Mutating a nanobody against a DUF433 protein

The target was a DUF433 domain-containing protein from Cyanobacteriota.

Target sequence: MRLQPISTEYIAIDPGYCFGKPRIAGTRMPVATIAKLYLEMGESLENIVQEYDLSLASVYAAMAYYYDHRQDIDRHTAESEAYVEQIRRNSTPSPLQEKLREIRGE

Starting nanobody, numbered sequentially along the chain: QVQLVESGGGLVQAGGSLRLSCAASGITVGDLLMAWYRQDPGKQRALVARIFSSGRTVYDDSVKGRFTISRDNAKNTVHLQMNSLKPEDTAVYYCNANDVPILIEYWGQGTQVTVSS

The two are predicted to dock like this:
């Protein structure tokens, strides 16, 4: 007898938004950002929930998704950082701000 | 083009106060996660205080009640008010900024704080 897996509705991808980065559904918060705050910057999940007006369930889902997709997410983050740095070196202030808004999903 | 420039460090006697300032250019501090870190000789940088874009703050336990981080959006600066200073507070203090949605981090060059007994 095989158990049927279920999907979570907490994490979403939109190919035309934030370069298709996984994010908490209904927000602009990328999964990679939750991971950086918690794992690299040492913020508690409670502070993340309160600061960004998120549910605890969504933050835990983001961390679960991150660990399930860690290699891809970390590679994408490094690629995005390199791309942003290239744009910053090569752009005047106005076009740079428009590109940064696009990357942020704004 | 992004710069963080610390100022306000120096020599002070124990029990005294200093006010560190971090002037930002090329970025807007009100949109960023701002922090002060310290570095002792031969050690890694350690968090002292953090202020979120919302204004919420987090402090290391060793400085709670003595240090206050604040932000002045009109002047694009972040401050660390350091009261009741102890010799153990002697370190190089660094201003740090994170553009959280795009995962970009910036550091200042640091300012020396020396607390003599």
């Amino acid at each position: 007898m095989r158990l049927q897996p279920i999907s979570t509705e907490y994490i979403a991808i939109d190919p035309g938004y934030c370069f298709g980065k996984p994010r908490i559904a209904g927000t602009r918060m990328p999964v990679a950002t939750i991971a950086k705050l918690y794992l690299e910057m040492g913020e508690s999940l409670e502070n993340i929930v309160q600061e960004y007006d998120l549910s605890l369930a969504s933050v835990y889902a983001a961390m679960a998704y991150y660990y399930d997709h860690r290699q891809d997410i970390d590679r994408h983050t490094a690629e995005s950082e390199a791309y942003v740095e290239q744009i910053r070196r090569n752009s005047t202030p106005s076009p740079l701000q428009e590109k940064l808004r696009e990357i942020r999903g704004e | 083009q992004v710069q963080l420039v610390e100022s306000g460090g120096g020599l002070v006697q124990a029990g005294g106060s200093l006010r560190l300032s971090c002037a930002a250019s090329g970025i807007t501090v009100g949109d960023l996660l701002m922090a002060w870190y310290r570095q002792d000789p031969g050690k890694q940088r350690a968090l002292v205080a953090r202020i979120f874009s919302s204004g919420r703050t987090v402090y290391d336990d060793s400085v709670k009640g003595r240090f206050t981080i604040s932000r002045d959006n009109a002047k694009n600066t972040v401050h660390l008010q350091m009261n009741s200073l102890k010799p153990e507070d002697t370190a190089v203090y660094y201003c740090n900024a994170n553009d959280v949605p795009i995962l970009i981090e910036y550091w200042g060059q640091g300012t020396q704080v020396t607390v003599s007994s």

All structures and mutation effects described here were computed, and none was measured by experiment.

The first variant carried N98F in the binder's CDR3, where the asparagine had hydrogen-bonded to target K36 and rested against M41. The result was a predicted gain, and this variant became the parent, the design on which further mutations were made. The phenylalanine lay against target T33, K36, L37 and M41. The pose also shifted, bringing binder E105 against target K36 and taking binder L33 off target M41. Covering this partly nonpolar helical surface with a ring was probably worth more than the lost hydrogen bond.

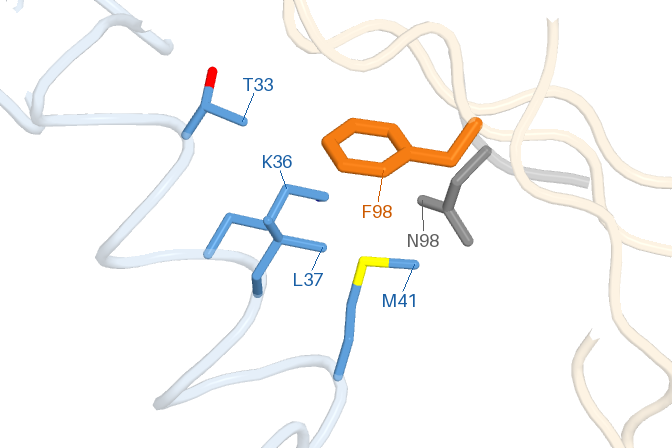
N98F is shown with target T33, K36, L37 and M41, the old side chain in gray, the new one in orange and target residues in blue. Throughout, dashed lines are the polar contacts of just the one model drawn; some don't hold up in repeat predictions, and the text doesn't count them.

L103E put an acid in place of a CDR3 leucine that had contacted target A32, T33, K36 and T77. It gave a predicted loss and was dropped. The glutamate formed a salt bridge with target K21, hydrogen-bonded to T33 and touched P30 and A32, but no longer reached K36 or T77. In this parent, the new polar bonds apparently did not repay the loss of the leucine's nonpolar contact.

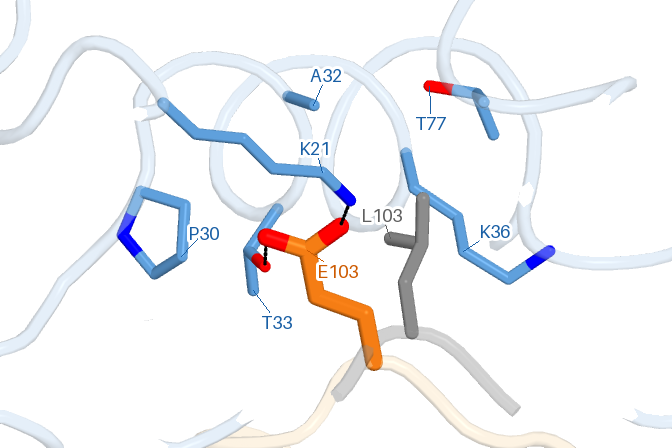
L103E is shown with target K21, P30, A32, T33, K36 and T77.

Binder D99, also in CDR3, formed a salt bridge with target R104, and D99E lengthened it by one carbon. The prediction was essentially unchanged, so the parent stayed. The bridge survived in a shifted pose. Binder L33 met target M41 and binder P101 met target M29 and P30, while binder R50 lost its bridge to target E43 and binder F98 left target T33 and L37. These changes may have cancelled out.

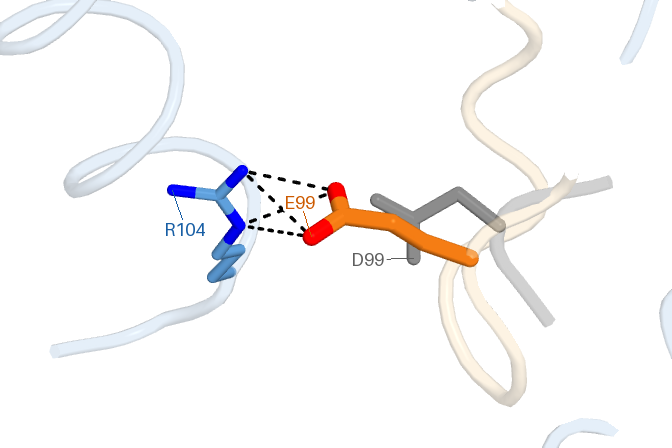
D99E is shown beside target R104.

E105Q removed the charge from a CDR3 glutamate that lay against target K36 and formed a salt bridge with it. A predicted loss followed, and the glutamate was kept. The glutamine still touched the lysine, but without the bridge. Since the two side chains are nearly the same size, the charge seemed to be what helped in this parent.

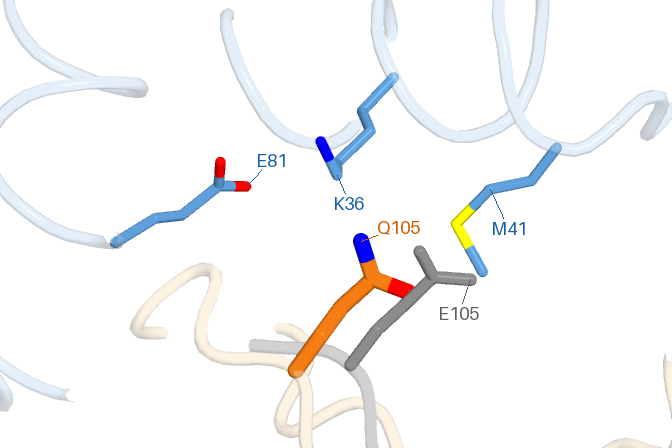
E105Q is shown with target K36, M41 and E81.

The next mutation, I102F, replaced a CDR3 isoleucine that sat against target I103 and R104. This was a predicted loss and was not carried forward. The phenylalanine gave up those contacts and only grazed target R28. Both residues are hydrophobic, so the likely problem was shape: a broad, rigid ring may not fit where a compact branched chain does.

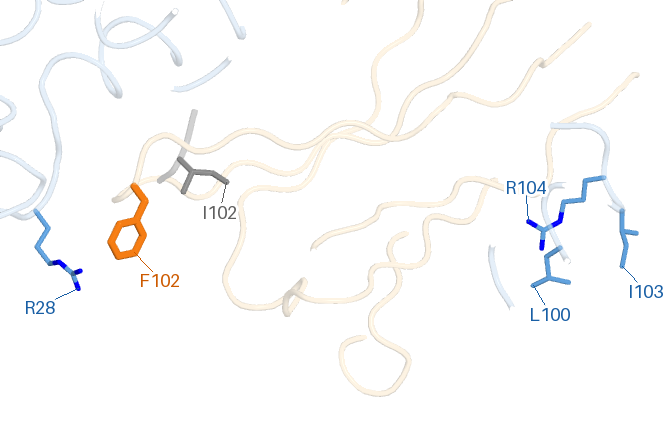
I102F is shown with target R28, L100, I103 and R104.

In CDR2, V58D changed a valine that only brushed target E43 and N47. The variant was predicted to be about level with the parent, which was retained. The aspartate placed its negative charge near that of target E43, while binder R56 gained a salt bridge to that glutamate and lost a hydrogen bond to target N47. The new bridge may have offset any repulsion.

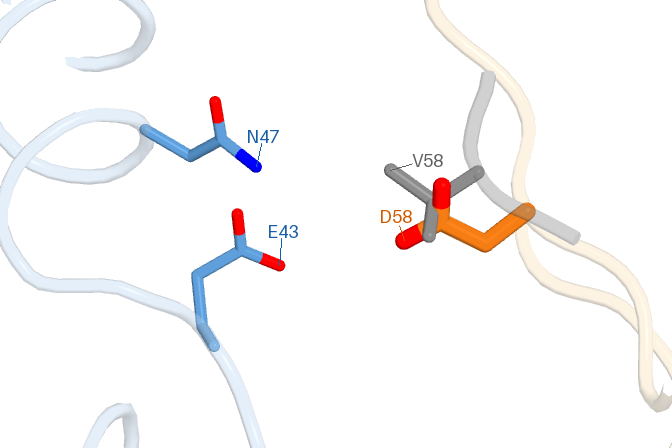
V58D is shown with target E43 and N47.

F52E exchanged a CDR2 phenylalanine, which rested on target E43, E51 and Y52, for glutamate. The predicted loss was large, and the mutation was discarded. The variant could not be placed reliably on the target, so its contacts could not be read. Plausibly it paid twice, by removing a broad contact surface and by bringing a negative charge toward the target's glutamates.

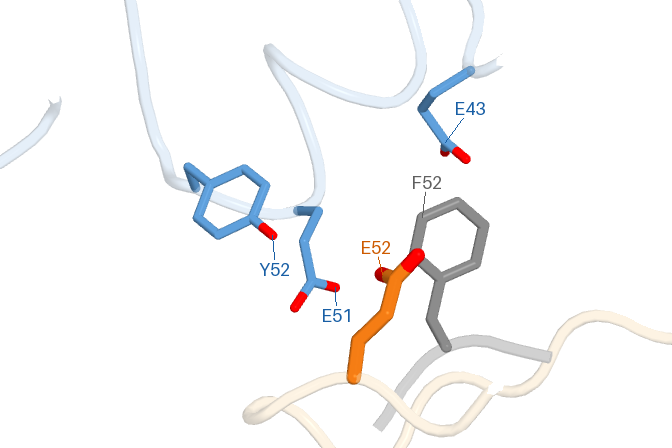
F52E is shown with target E43, E51 and Y52.

F52L replaced the same ring, with its contacts to target E43, E51 and Y52, by a smaller hydrophobic side chain. It produced a predicted loss, less severe than with glutamate, and the phenylalanine stayed. The leucine reached only target E51, and binder R56 lost its hydrogen bond to target N47. Nonpolar character alone seemed insufficient here, perhaps because a flat ring spans the site better.

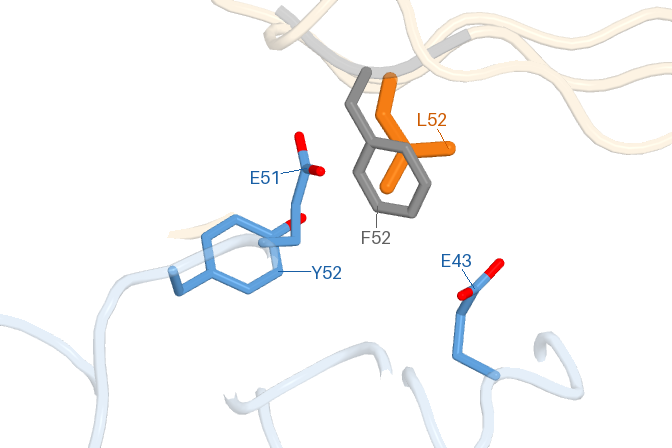
F52L is shown with target E43, E51 and Y52.

D99N neutralized the CDR3 aspartate that paired with target R104. There was no appreciable predicted change, and the mutation was not adopted. The pose shifted, and the asparagine made no consistent contact with the target. Together with D99E, this suggested that the salt bridge contributed little, as is often the case when water can readily surround both charges.

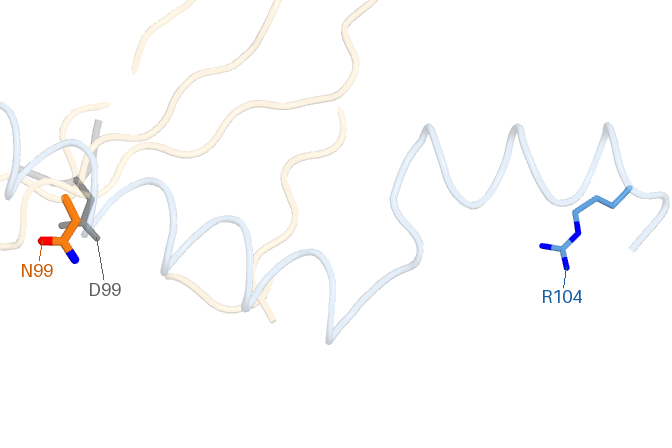
D99N is shown beside target R104.

Binder S54 in CDR2 hydrogen-bonded to target E51, and S54N swapped its hydroxyl for a larger amide. The outcome was a predicted loss, leaving the serine in place. No dependable arrangement of the complex emerged, so the cause remained uncertain. Asparagine can also donate hydrogen bonds, but its size and geometry may not have suited the space beside the target glutamate.

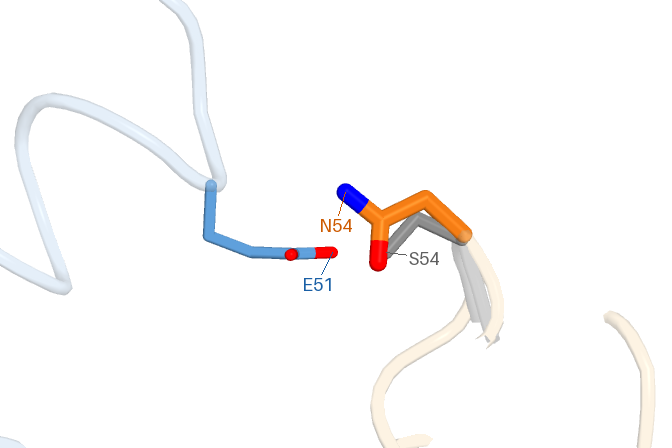
S54N is shown near target E51, with the variant laid onto the parent's pose.

P101S altered a CDR3 proline that made only glancing contact with target R23 and P30. It brought a predicted gain and joined N98F in the new parent. The serine lightly touched target R23, R28 and P30, and binder R56 lost its hydrogen bond to target N47. These contacts did not explain the gain. One possibility is that removing proline's backbone constraint let the loop settle more comfortably.

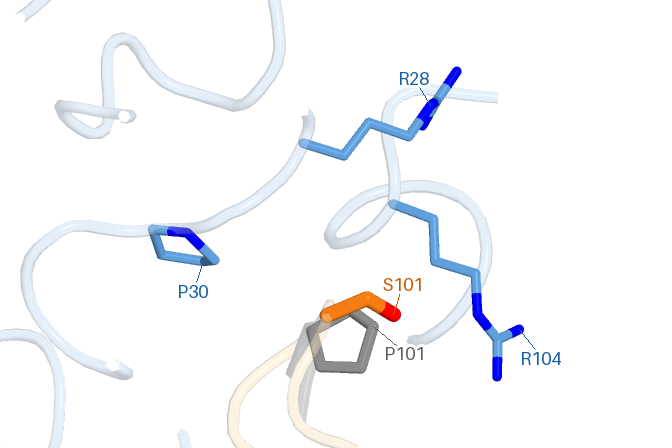
P101S is shown with target R28, P30 and R104.

R56K changed a CDR2 arginine that formed salt bridges with target E43 and E51 and leaned on N47. The variant showed a predicted loss and was set aside. The lysine hydrogen-bonded to target N47 but bridged to neither glutamate. Although the charge was conserved, arginine's longer reach and broad guanidinium group were probably needed to engage these acids.

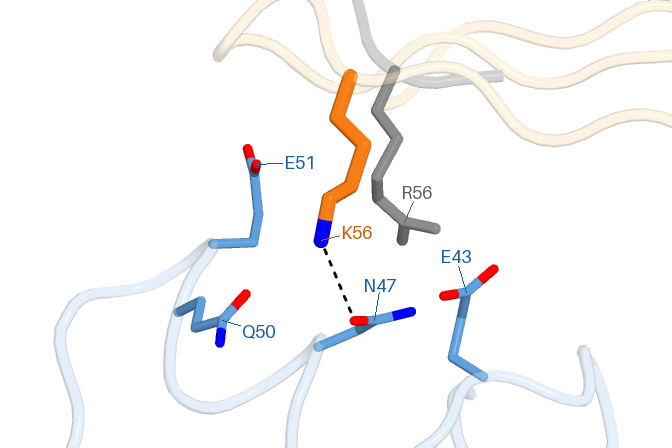
R56K is shown with target E43, N47, Q50 and E51.

With L103K, a positive charge replaced the CDR3 leucine lying against target A32, T33, K36 and T77. The result was a predicted loss, so the leucine remained. The lysine kept contact with target A32, T33 and K36 and formed a salt bridge with E81, but it left T77. Its charge also sat close to that of target K36, and the repulsion and lost contact likely outweighed the bridge.

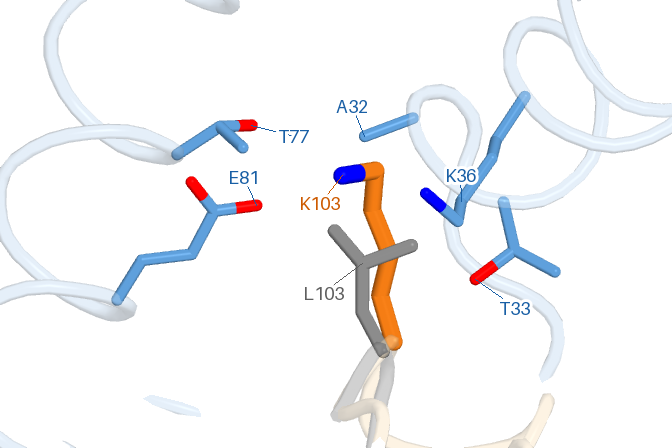
L103K is shown with target A32, T33, K36, T77 and E81.

S101Y placed a tyrosine where the CDR3 serine had skimmed target R23, R28 and P30. A predicted gain made this variant the parent, now carrying F98 and Y101. The tyrosine settled against target R28 and M29. An aromatic ring can lie along both arginine and methionine side chains, and it probably turned a loose edge of the interface into useful contact.

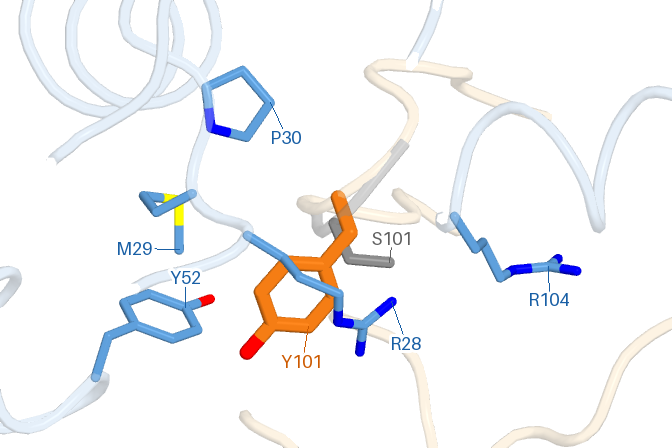
S101Y is shown with target R28, M29, P30, Y52 and R104.

L103E was then made in this parent, where the leucine touched target A32, T33 and T77. This time the prediction hardly moved, and the leucine was retained. The glutamate again bridged to target K21 and touched P30. Binder L33 regained target M41, and binder R50 lost its bridge to target E43. The leucine, no longer reaching target K36, may have had less to lose, illustrating how a mutation's effect can depend on its neighbors.

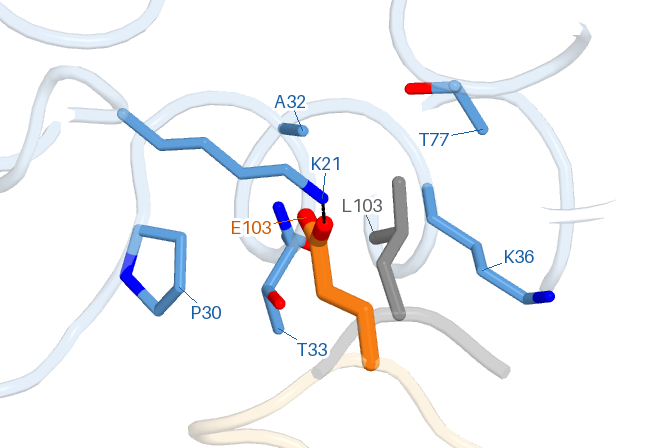
L103E is shown with target K21, P30, A32, T33, K36 and T77.

F52H substituted histidine for the CDR2 phenylalanine, which now contacted target E43 and E51. Neither a gain nor a loss was predicted, and the parent stood. The histidine preserved those contacts and added a hydrogen bond to target E43. Binder R50 also pressed against that glutamate, and binder L33 met target M41. Compared with the leucine and glutamate variants, this pointed to a flat aromatic ring as the useful feature.

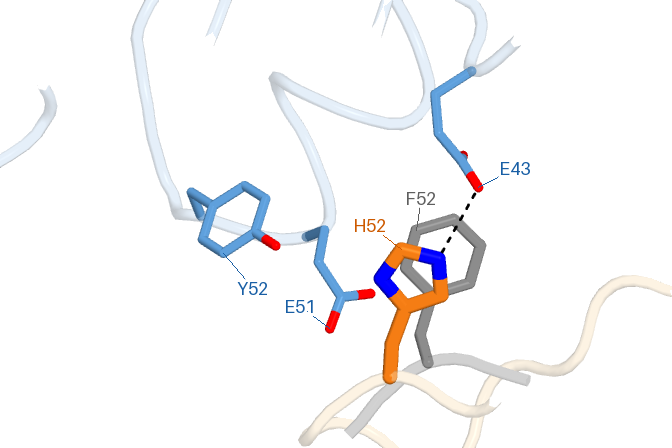
F52H is shown with target E43, E51 and Y52.

V58Y enlarged the CDR2 valine, whose only contact was a faint one with target E43. It was predicted to be roughly neutral and was not kept. The tyrosine merely brushed target N47. Elsewhere, binder Y101 gained a backbone hydrogen bond to target K21 and contact with target R104, while binder R56 lost its bridge to target E43. Tolerating both an acid and a large ring, position 58 appeared peripheral.

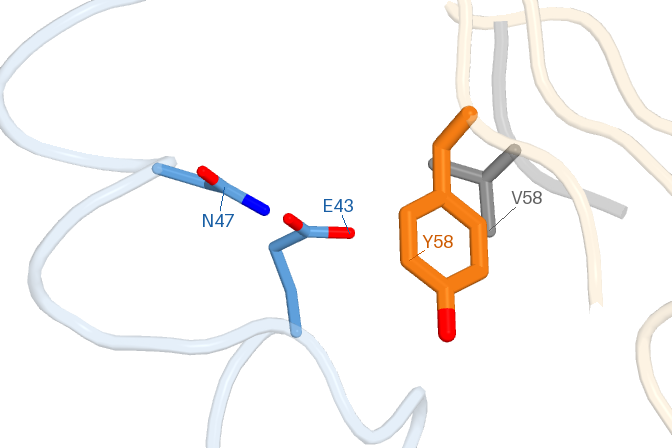
V58Y is shown with target E43 and N47.

V100L lengthened a CDR3 valine that nestled against target M29, T33 and Y52 and hydrogen-bonded to T33 through its backbone. It led to a predicted loss and was dropped. The leucine kept the backbone bond and the contacts with target T33 and Y52, but traded M29 for L37. Binder Y101 gained contacts with target K21 and R104, as did binder I104 with target E81. However, binder R50 lost its hydrogen bond to the target M41 backbone and its bridge to E43, suggesting that the extra bulk disturbed the seating of CDR2.

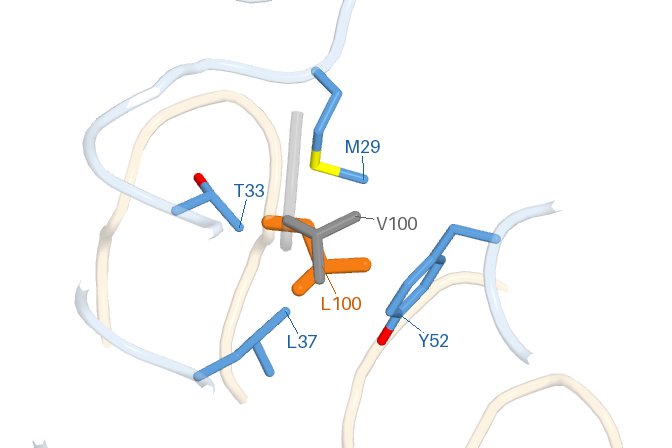
V100L is shown with target M29, T33, L37 and Y52.

E105Q was repeated in the Y101 parent, where the glutamate still formed a salt bridge with target K36. The prediction stayed about the same, and the parent was unchanged. The glutamine made only slight contact with target K36 and V84. The contacts did not reveal why losing the bridge mattered less than before.

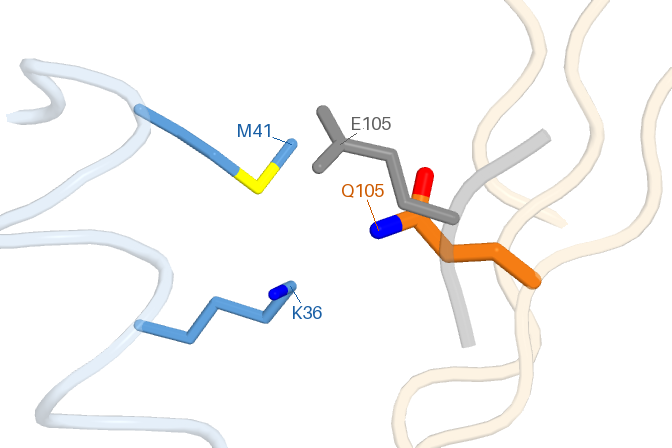
E105Q is shown with target K36 and M41.

The best design overall carried N98F and P101Y, the latter reached by way of serine. It represented a large predicted gain over the starting nanobody, although confidence in its modelled interface was only moderate.

Final sequence: QVQLVESGGGLVQAGGSLRLSCAASGITVGDLLMAWYRQDPGKQRALVARIFSSGRTVYDDSVKGRFTISRDNAKNTVHLQMNSLKPEDTAVYYCNAFDVYILIEYWGQGTQVTVSS

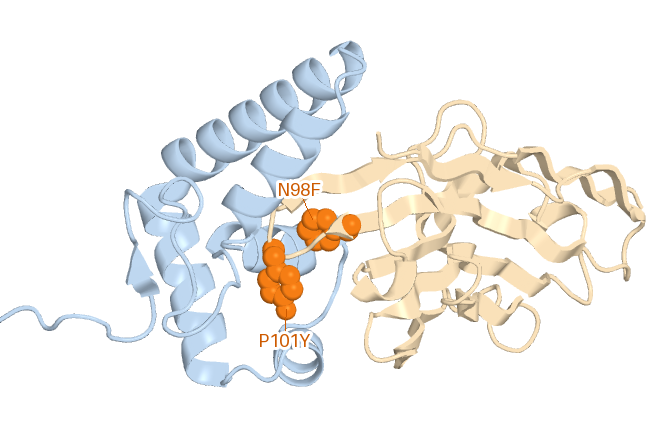
The final complex is shown with the target in pale blue, the binder in pale orange and the side chains introduced by N98F and P101Y as orange spheres.

Against this target, the predictions favored aromatic side chains in the binder's CDR3: phenylalanine at 98 against target T33, K36 and M41, and tyrosine at 101 against target R28 and M29. Around them they favored aliphatic residues of the original size, with valine at 100, isoleucine at 102 and leucine at 103. Glutamate at 105, facing target K36, helped in one parent and was dispensable in another. In CDR2, the acidic patch of target E43 and E51 was best matched by a ring at 52, either phenylalanine or histidine, a small serine at 54 and arginine at 56. Binder R50 and I104 also contacted the target but were never varied, while positions 58 and 99 were indifferent to the mutations tried.

The predictions argued most strongly against an acid at binder position 52. They also disfavored leucine there, extra bulk at 54, 100 or 102, and lysine at 56. A charge at 103 was neutral at best, even when it formed a new salt bridge.